# Tuning a minibinder against Cmr5, one mutation at a time

The target is Cmr5, a protein associated with the CRISPR type III-B/RAMP module in Eubacteriales, and the starting design is a 72-residue minibinder.

Target sequence: MLTSNDEKIRFIHEYFSKHIKNKEKFKYVEDIPFMIRNNGLFNTLMYLRDKGKEESIFVMFSNYYEIISQSDNLLIDIFNMHKELNRDYLIYTHEFYEFACQLKIYFRTI

Starting design: MTEEELKKIVKEIIDKIRELIEKETDDPEEQKKEIKFEINLLKELIQYVDDEELIEKAEKEIKEAEEFLKNN

The two are predicted to dock like this:
């Protein structure tokens, strides 16, 4: 993992406390780990983008990606890694899978 | 990503597979899906590893995990 689980939880908590006001709208976060496993990272990110444009789970993933990669182009970067068979796609698939697992746990506790 | 970061991630996945196998669960089908995902990721990542000892450790864990999936 590029960050620890504690670092992931802190980021998720800070994002939810600042940006997420209606938990009910975001029940789909519980499915994200399953979607990454079955549909792959890129397709999961496309799904998340389509769920919302602002103050959304996609924006959370994008902000997290910016911290760990120094890039604000999550979807474009992941698409290019996937298309080019870049090994970093596998590394970020693992990273975002673990992030999604922590998000699911966090979501259940609030 | 550096080779050192890649090796660290491979080691973490090996440990994760072992943890998943040993974990008591009330949803064994979900456990098996999680294990399968980690196995597939590990198989793909070790193709980029240049450390023979780490490759052997990963292959051993994959074989043991696949046997677990067959028997459970």
């Amino acid at each position: 993992m590029l960050t620890s689980n504690d670092e992931k939880i802190r980021f998720i908590h800070e994002y939810f406390s600042k940006h997420i006001k209606n938990k009910e709208k975001f029940k789909y976060v519980e499915d994200i780990p399953f979607m990454i496993r079955n549909n792959g990272l890129f397709n999961t990110l496309m799904y998340l983008r389509d769920k919302g444009k602002e103050e959304s789970i996609f924006v959370m993933f994008s902000n997290y990606y910016e911290i760990i990669s120094q890039s604000d182009n999550l979807l474009i970067d992941i698409f290019n890694m996937h298309k080019e068979l870049n090994r970093d796609y596998l590394i970020y698939t693992h990273e975002f899978y673990e992030f999604a697992c922590q998000l699911k746990i966090y979501f259940r506790t609030i | 990503m550096t080779e050192e970061e890649l090796k660290k991630i491979v080691k973490e996945i090996i440990d994760k597979i072992r943890e998943l196998i040993e974990k008591e669960t009330d949803d064994p089908e979900e456990q098996k899906k999680e294990i399968k995902f980690e196995i597939n990721l590990l198989k793909e990542l070790i193709q980029y590893v240049d450390d023979e000892e780490l490759i052997e450790k990963a292959e051993k864990e994959i074989k043991e995990a696949e046997e677990f999936l067959k028997n459970n």

The binder lays two helices against the target. Its first helix rests I9 and I13 on target H94, while its second runs L41, E44 and L45 along target L90 and sets F37 against target R37, T93 and Y97. Binder M1 lies among target L2, D88, I91 and Y92.

All structures and outcomes here are computed, and none has been confirmed by experiment. Each step makes one mutation in the baseline, the best design so far.

## Step 1: K33R

Q: Binder K33, in the second helix, grazes target R37. Does K33R bind more or less avidly than the baseline?

A: About equally, by prediction. Arginine keeps both the positive charge and the glancing contact, so little seems to change.

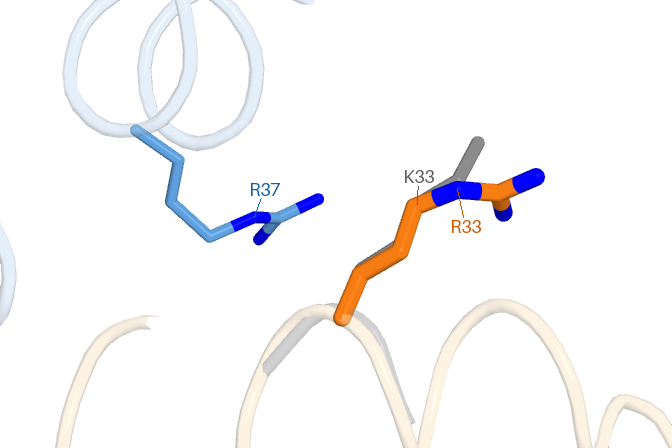
K33R near target R37, with the old side chain gray, the new one orange and target residues blue. In every panel, a dashed line is a polar contact in that particular model; the text goes by what most predictions agree on, which may be fewer bonds.

## Step 2: K8E

Q: Binder K8, in the first helix, just brushes target M1. Is K8E a gain or a loss?

A: A predicted loss, with no reliable placement on the target. So light a contact hardly explains this, though another acid between binder E5 and E12 may strain the helix.

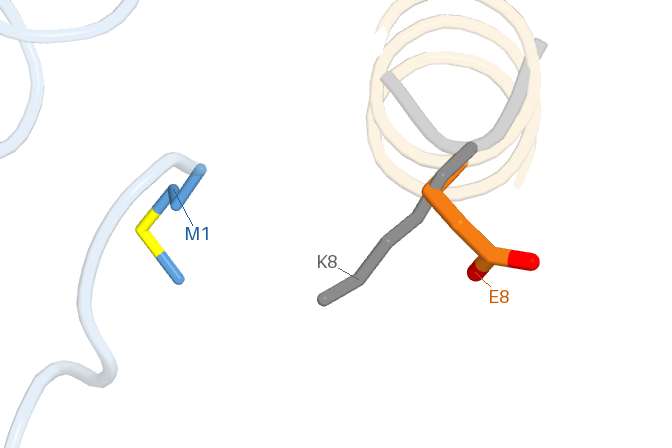
K8E near target M1.

## Step 3: Y48F

Q: Binder Y48, in the second helix, leans on target R87. Is Y48F a good idea for binding?

A: No, predicted binding drops and the docking becomes uncertain. Only the hydroxyl is removed, so its polarity may suit the charged arginine, although no hydrogen bond is seen.

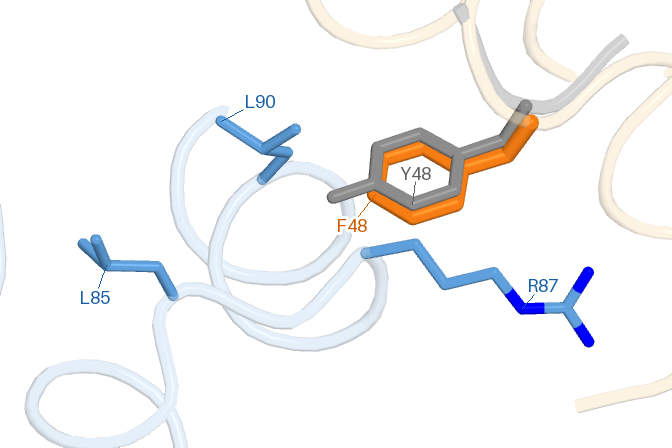
Y48F with target L85, R87 and L90.

## Step 4: L41N

Q: Binder L41 sits against target L90 and H94. Does L41N tighten or loosen the grip?

A: It is predicted to loosen it, leaving no dependable binding mode. Small, polar asparagine probably cannot replace the nonpolar surface that leucine offers mid-interface.

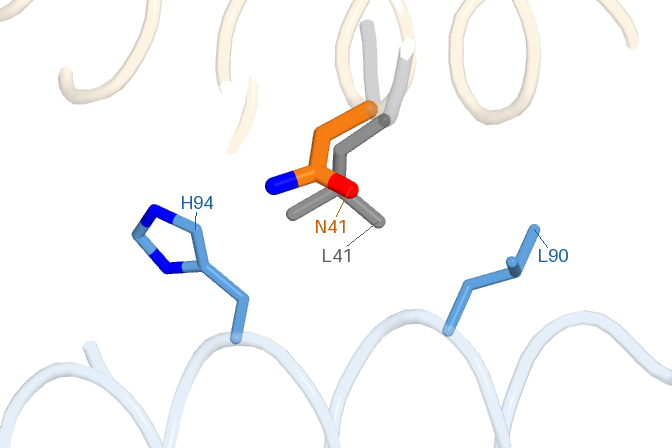
L41N with target L90 and H94.

## Step 5: L6W

Q: Binder L6, in the first helix, lightly contacts target R87 and I91. Does L6W gain or lose ground?

A: It loses ground in the prediction, and the binder finds no clear position. Tryptophan may be too bulky for this space.

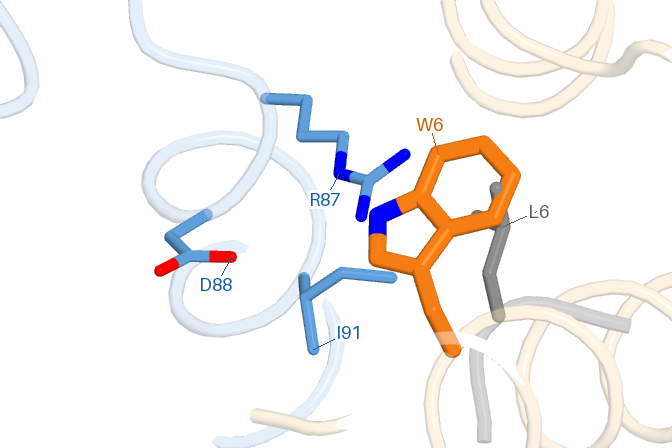
L6W with target R87, D88 and I91.

## Step 6: F37I

Q: Binder F37 nestles against target R37, T93 and Y97. Is F37I good or bad for binding?

A: Bad, as modelled, and the complex is poorly defined. Isoleucine is still hydrophobic but likely lacks the reach and flat face that let a ring span these residues.

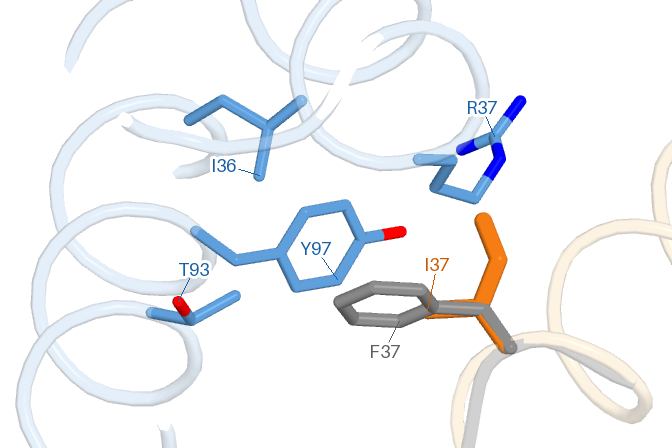
F37I, overlaid on the earlier pose, with target I36, R37, T93 and Y97.

## Step 7: Y48Q

Q: Binder Y48 still rests on target R87. Does Y48Q bind more or less avidly?

A: Less avidly, by prediction, with no trustworthy pose. Neither a plain ring nor a polar amide replaces tyrosine, suggesting that its ring and hydroxyl both matter.

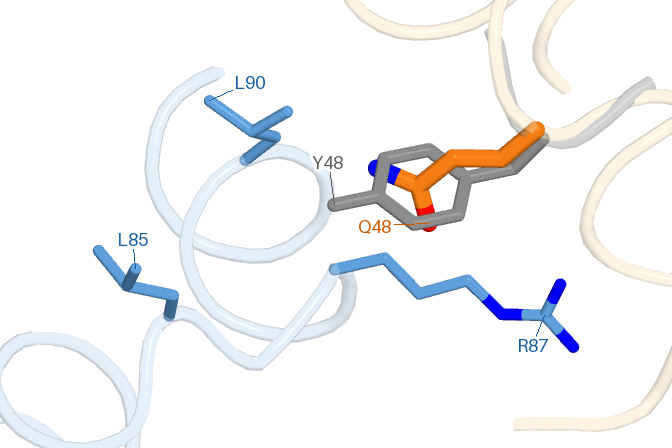
Y48Q with target L85, R87 and L90.

## Step 8: E34P

Q: Binder E34, in the second helix, skims target R37 and Y97. Is E34P a gain or a loss?

A: A computed loss, and the placement turns doubtful. Proline removes the carboxylate and cannot donate a backbone hydrogen bond, so it may also distort the helix carrying binder F37.

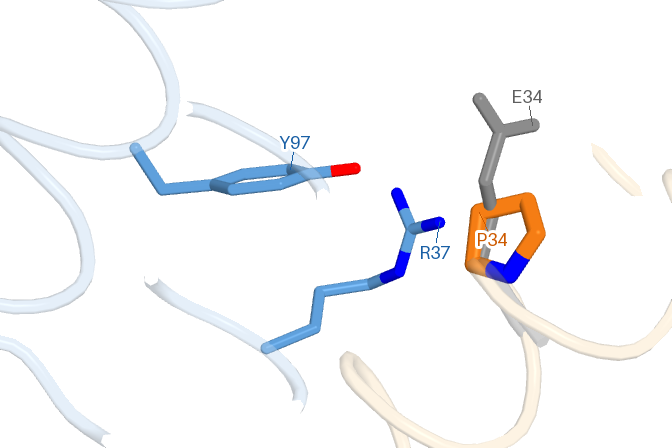
E34P, overlaid on the earlier pose, with target R37 and Y97.

## Step 9: I13V

Q: Binder I13 presses on target H94. Is I13V a good idea?

A: No, expected affinity falls and no convincing complex forms. Valine is one carbon shorter, perhaps enough to loosen the fit against the histidine.

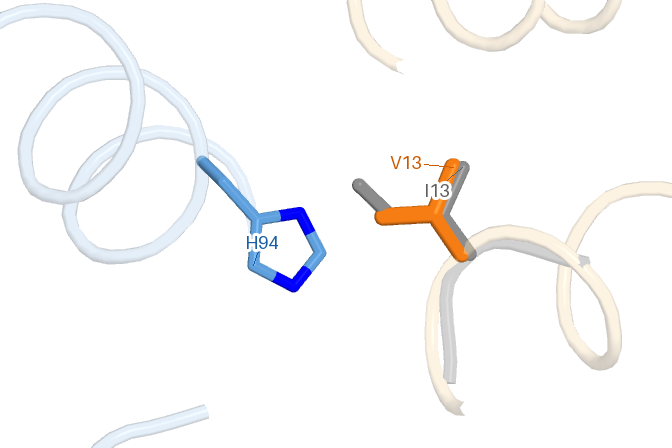
I13V, overlaid on the earlier pose, with target H94.

## Step 10: E44Q

Q: Binder E44 lies against target L90. Does E44Q bind more or less avidly?

A: More avidly, by prediction, so it joins the baseline. Glutamine keeps the same contact and a similar shape, and a neutral amide is probably easier than a charge to hold beside leucine.

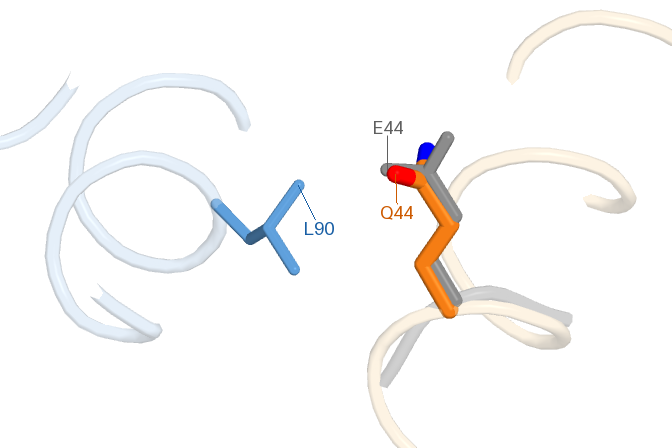
E44Q with target L90.

## Step 11: E38H

Q: Binder E38, in the second helix, sits close to the like-charged target E98. Is E38H a gain or a loss?

A: A large predicted gain, and it is carried forward. H38 settles against target Y97, and binder E34 gains a hydrogen bond to that tyrosine. Relief of charge repulsion and the new contacts probably both contribute.

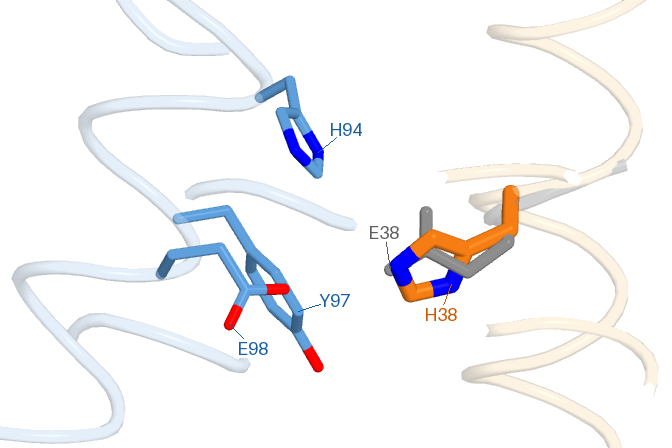
E38H with target H94, Y97 and E98.

## Step 12: I9T

Q: Binder I9 contacts target I91 and H94. Is I9T good or bad for binding?

A: Good: predicted affinity rises, and the mutation is kept. T9 holds the same contacts, binder L6 closes onto target R87 and I91, and binder M1 adds a backbone hydrogen bond to target D88. The smaller side chain may let the first helix sit closer.

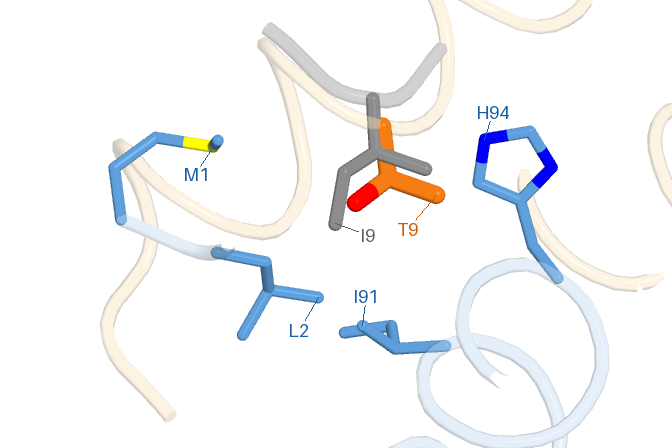
I9T with target M1, L2, I91 and H94.

## Step 13: K8M

Q: Binder K8 only grazes target M1. Does K8M bind more or less avidly?

A: About equally in the model, so lysine stays. Methionine reaches target L2 to no evident benefit. The earlier K8E result may therefore reflect the added acid more than the missing lysine.

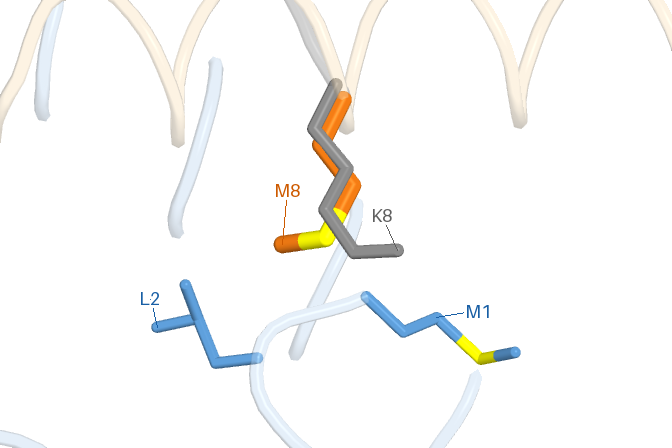
K8M with target M1 and L2.

## Step 14: L45D

Q: Binder L45 meets target L90. Is L45D a gain or a loss?

A: A large predicted loss, with no credible docking. Aspartate puts a charge against a hydrophobic patch, where shedding its water is likely costly.

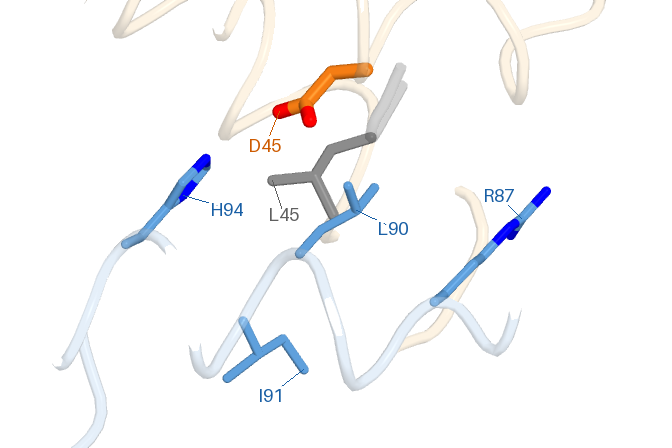
L45D with target R87, L90, I91 and H94.

## Step 15: E30V

Q: Binder E30, in the second helix, forms a salt bridge with target R37. Is E30V a good idea or a bad one?

A: Neither: predicted binding holds steady, and the baseline stands. Valine scarcely reaches the arginine, but binder E34 takes over the salt bridge, which may compensate.

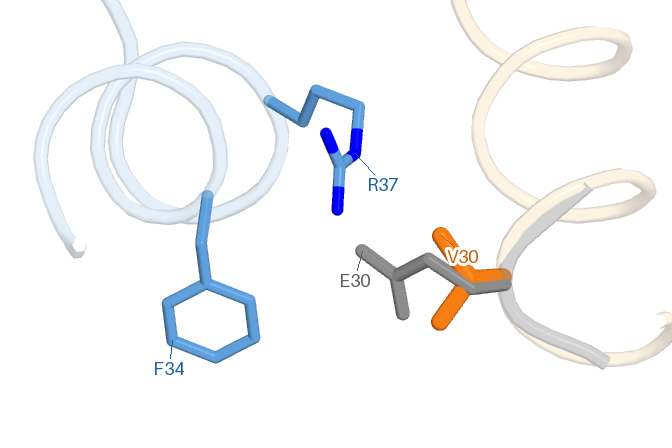
E30V with target F34 and R37.

## Step 16: L45I

Q: Binder L45 still lies against target L90. Does L45I bind more or less avidly?

A: About equally, by prediction, so leucine remains. Isoleucine keeps the contact, and binder Y48 now reaches target L90 too. Either hydrophobic shape seems to serve.

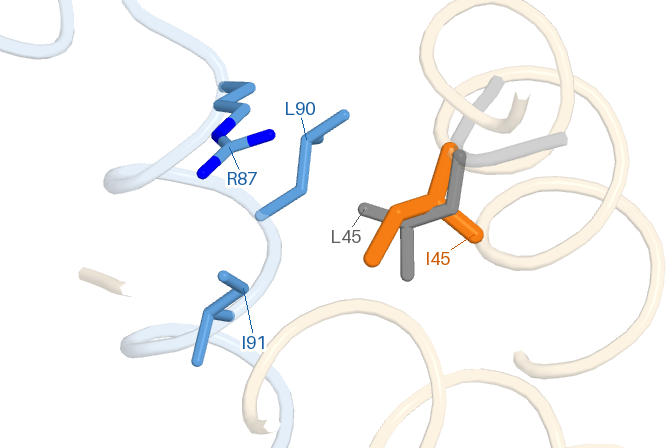
L45I with target R87, L90 and I91.

## Step 17: E34L

Q: Binder E34 now rests on target Y97 and hydrogen-bonds to it. Is E34L a gain or a loss?

A: A large loss, as computed. Leucine cannot make that bond and lies against target R37 instead. Binder H38 loses its contact with target Y97, and binder M1 its backbone bond to target D88, suggesting that the glutamate helps position the whole binder.

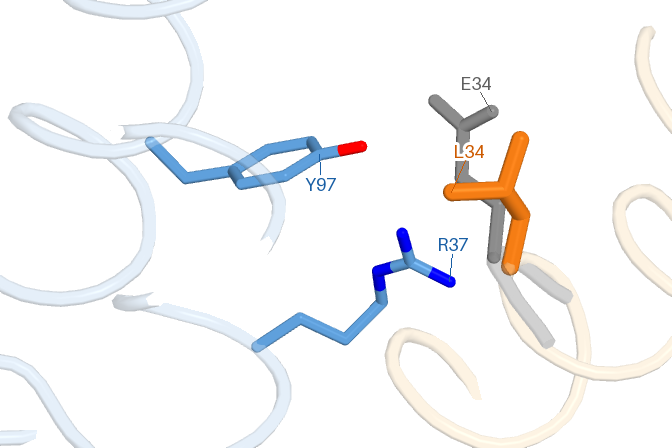
E34L with target R37 and Y97.

## Step 18: E5K

Q: Binder E5, in the first helix, lies against target M1. Is E5K good or bad for binding?

A: Neither: modelled binding is about level, and glutamate stays. Lysine contacts target L2 instead, so this edge position appears to accept either charge.

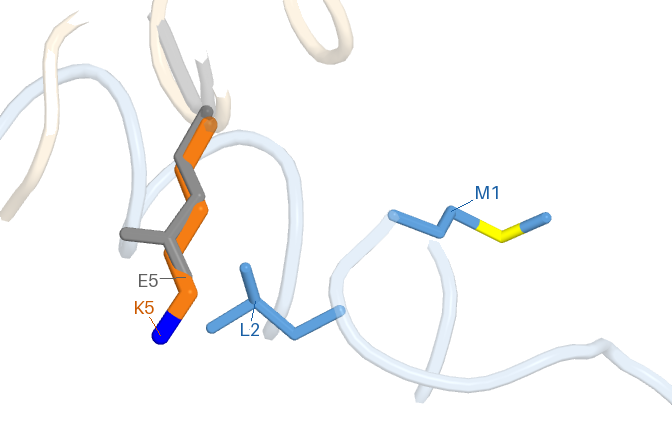
E5K with target M1 and L2.

## Step 19: L45R

Q: Binder L45 sits on target L90. Does L45R bind more or less avidly?

A: Far less avidly, by prediction, and no settled pose emerges. With both charges faring badly and isoleucine tolerated, this position seems to need a compact nonpolar side chain.

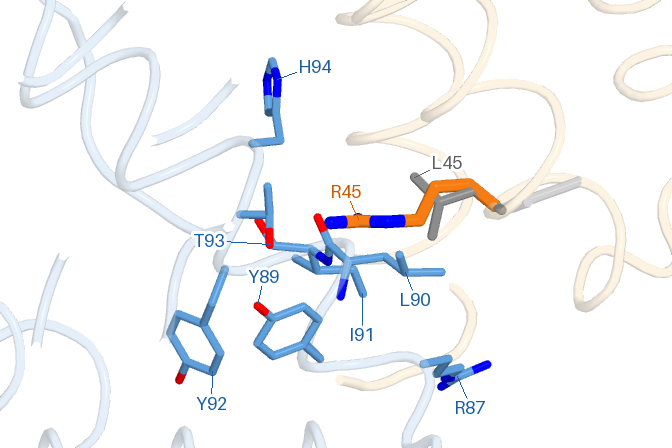
L45R, overlaid on the earlier pose, with target R87, Y89, L90, I91, Y92, T93 and H94.

## The final design: I9T+E38H+E44Q

The best design carries I9T+E38H+E44Q. Its predicted binding is far better than that of the start, and its interface is modelled with confidence.

Final design: MTEEELKKTVKEIIDKIRELIEKETDDPEEQKKEIKFHINLLKQLIQYVDDEELIEKAEKEIKEAEEFLKNN

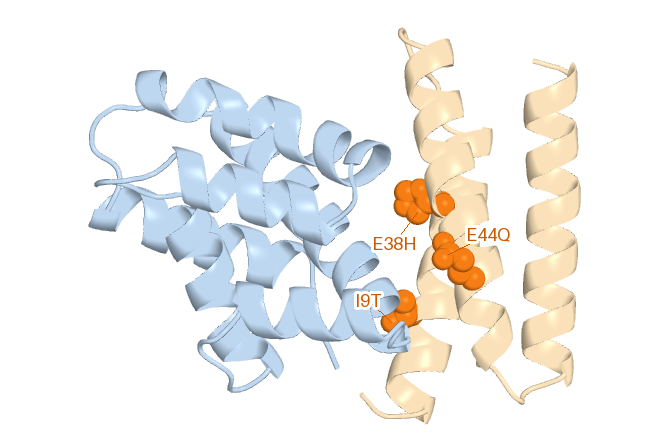
The final complex, with the target pale blue, the binder pale orange and the mutated side chains as orange spheres.

## What this target wants from a binder

The predictions favor a snug, uncharged cover over target L90, I91 and H94. On the binder, that means leucine at 41, leucine or isoleucine at 45, and glutamine over glutamate at 44. Size appears to matter along the first helix, where threonine beats isoleucine at 9, but isoleucine beats valine at 13 and leucine beats tryptophan at 6.

On either side of this patch, they favor aromatic rings: binder F37 against target R37, T93 and Y97, and binder Y48 against target R87. Target Y97 is best served by binder H38 together with a hydrogen-bonding glutamate at 34. Binder positions 5, 30 and 33 tolerate the replacements tried, as 8 does methionine.

The predictions argue against an acid at binder 38 facing target E98, an acid at 8, either charge at 45, asparagine at 41, and proline or leucine at 34.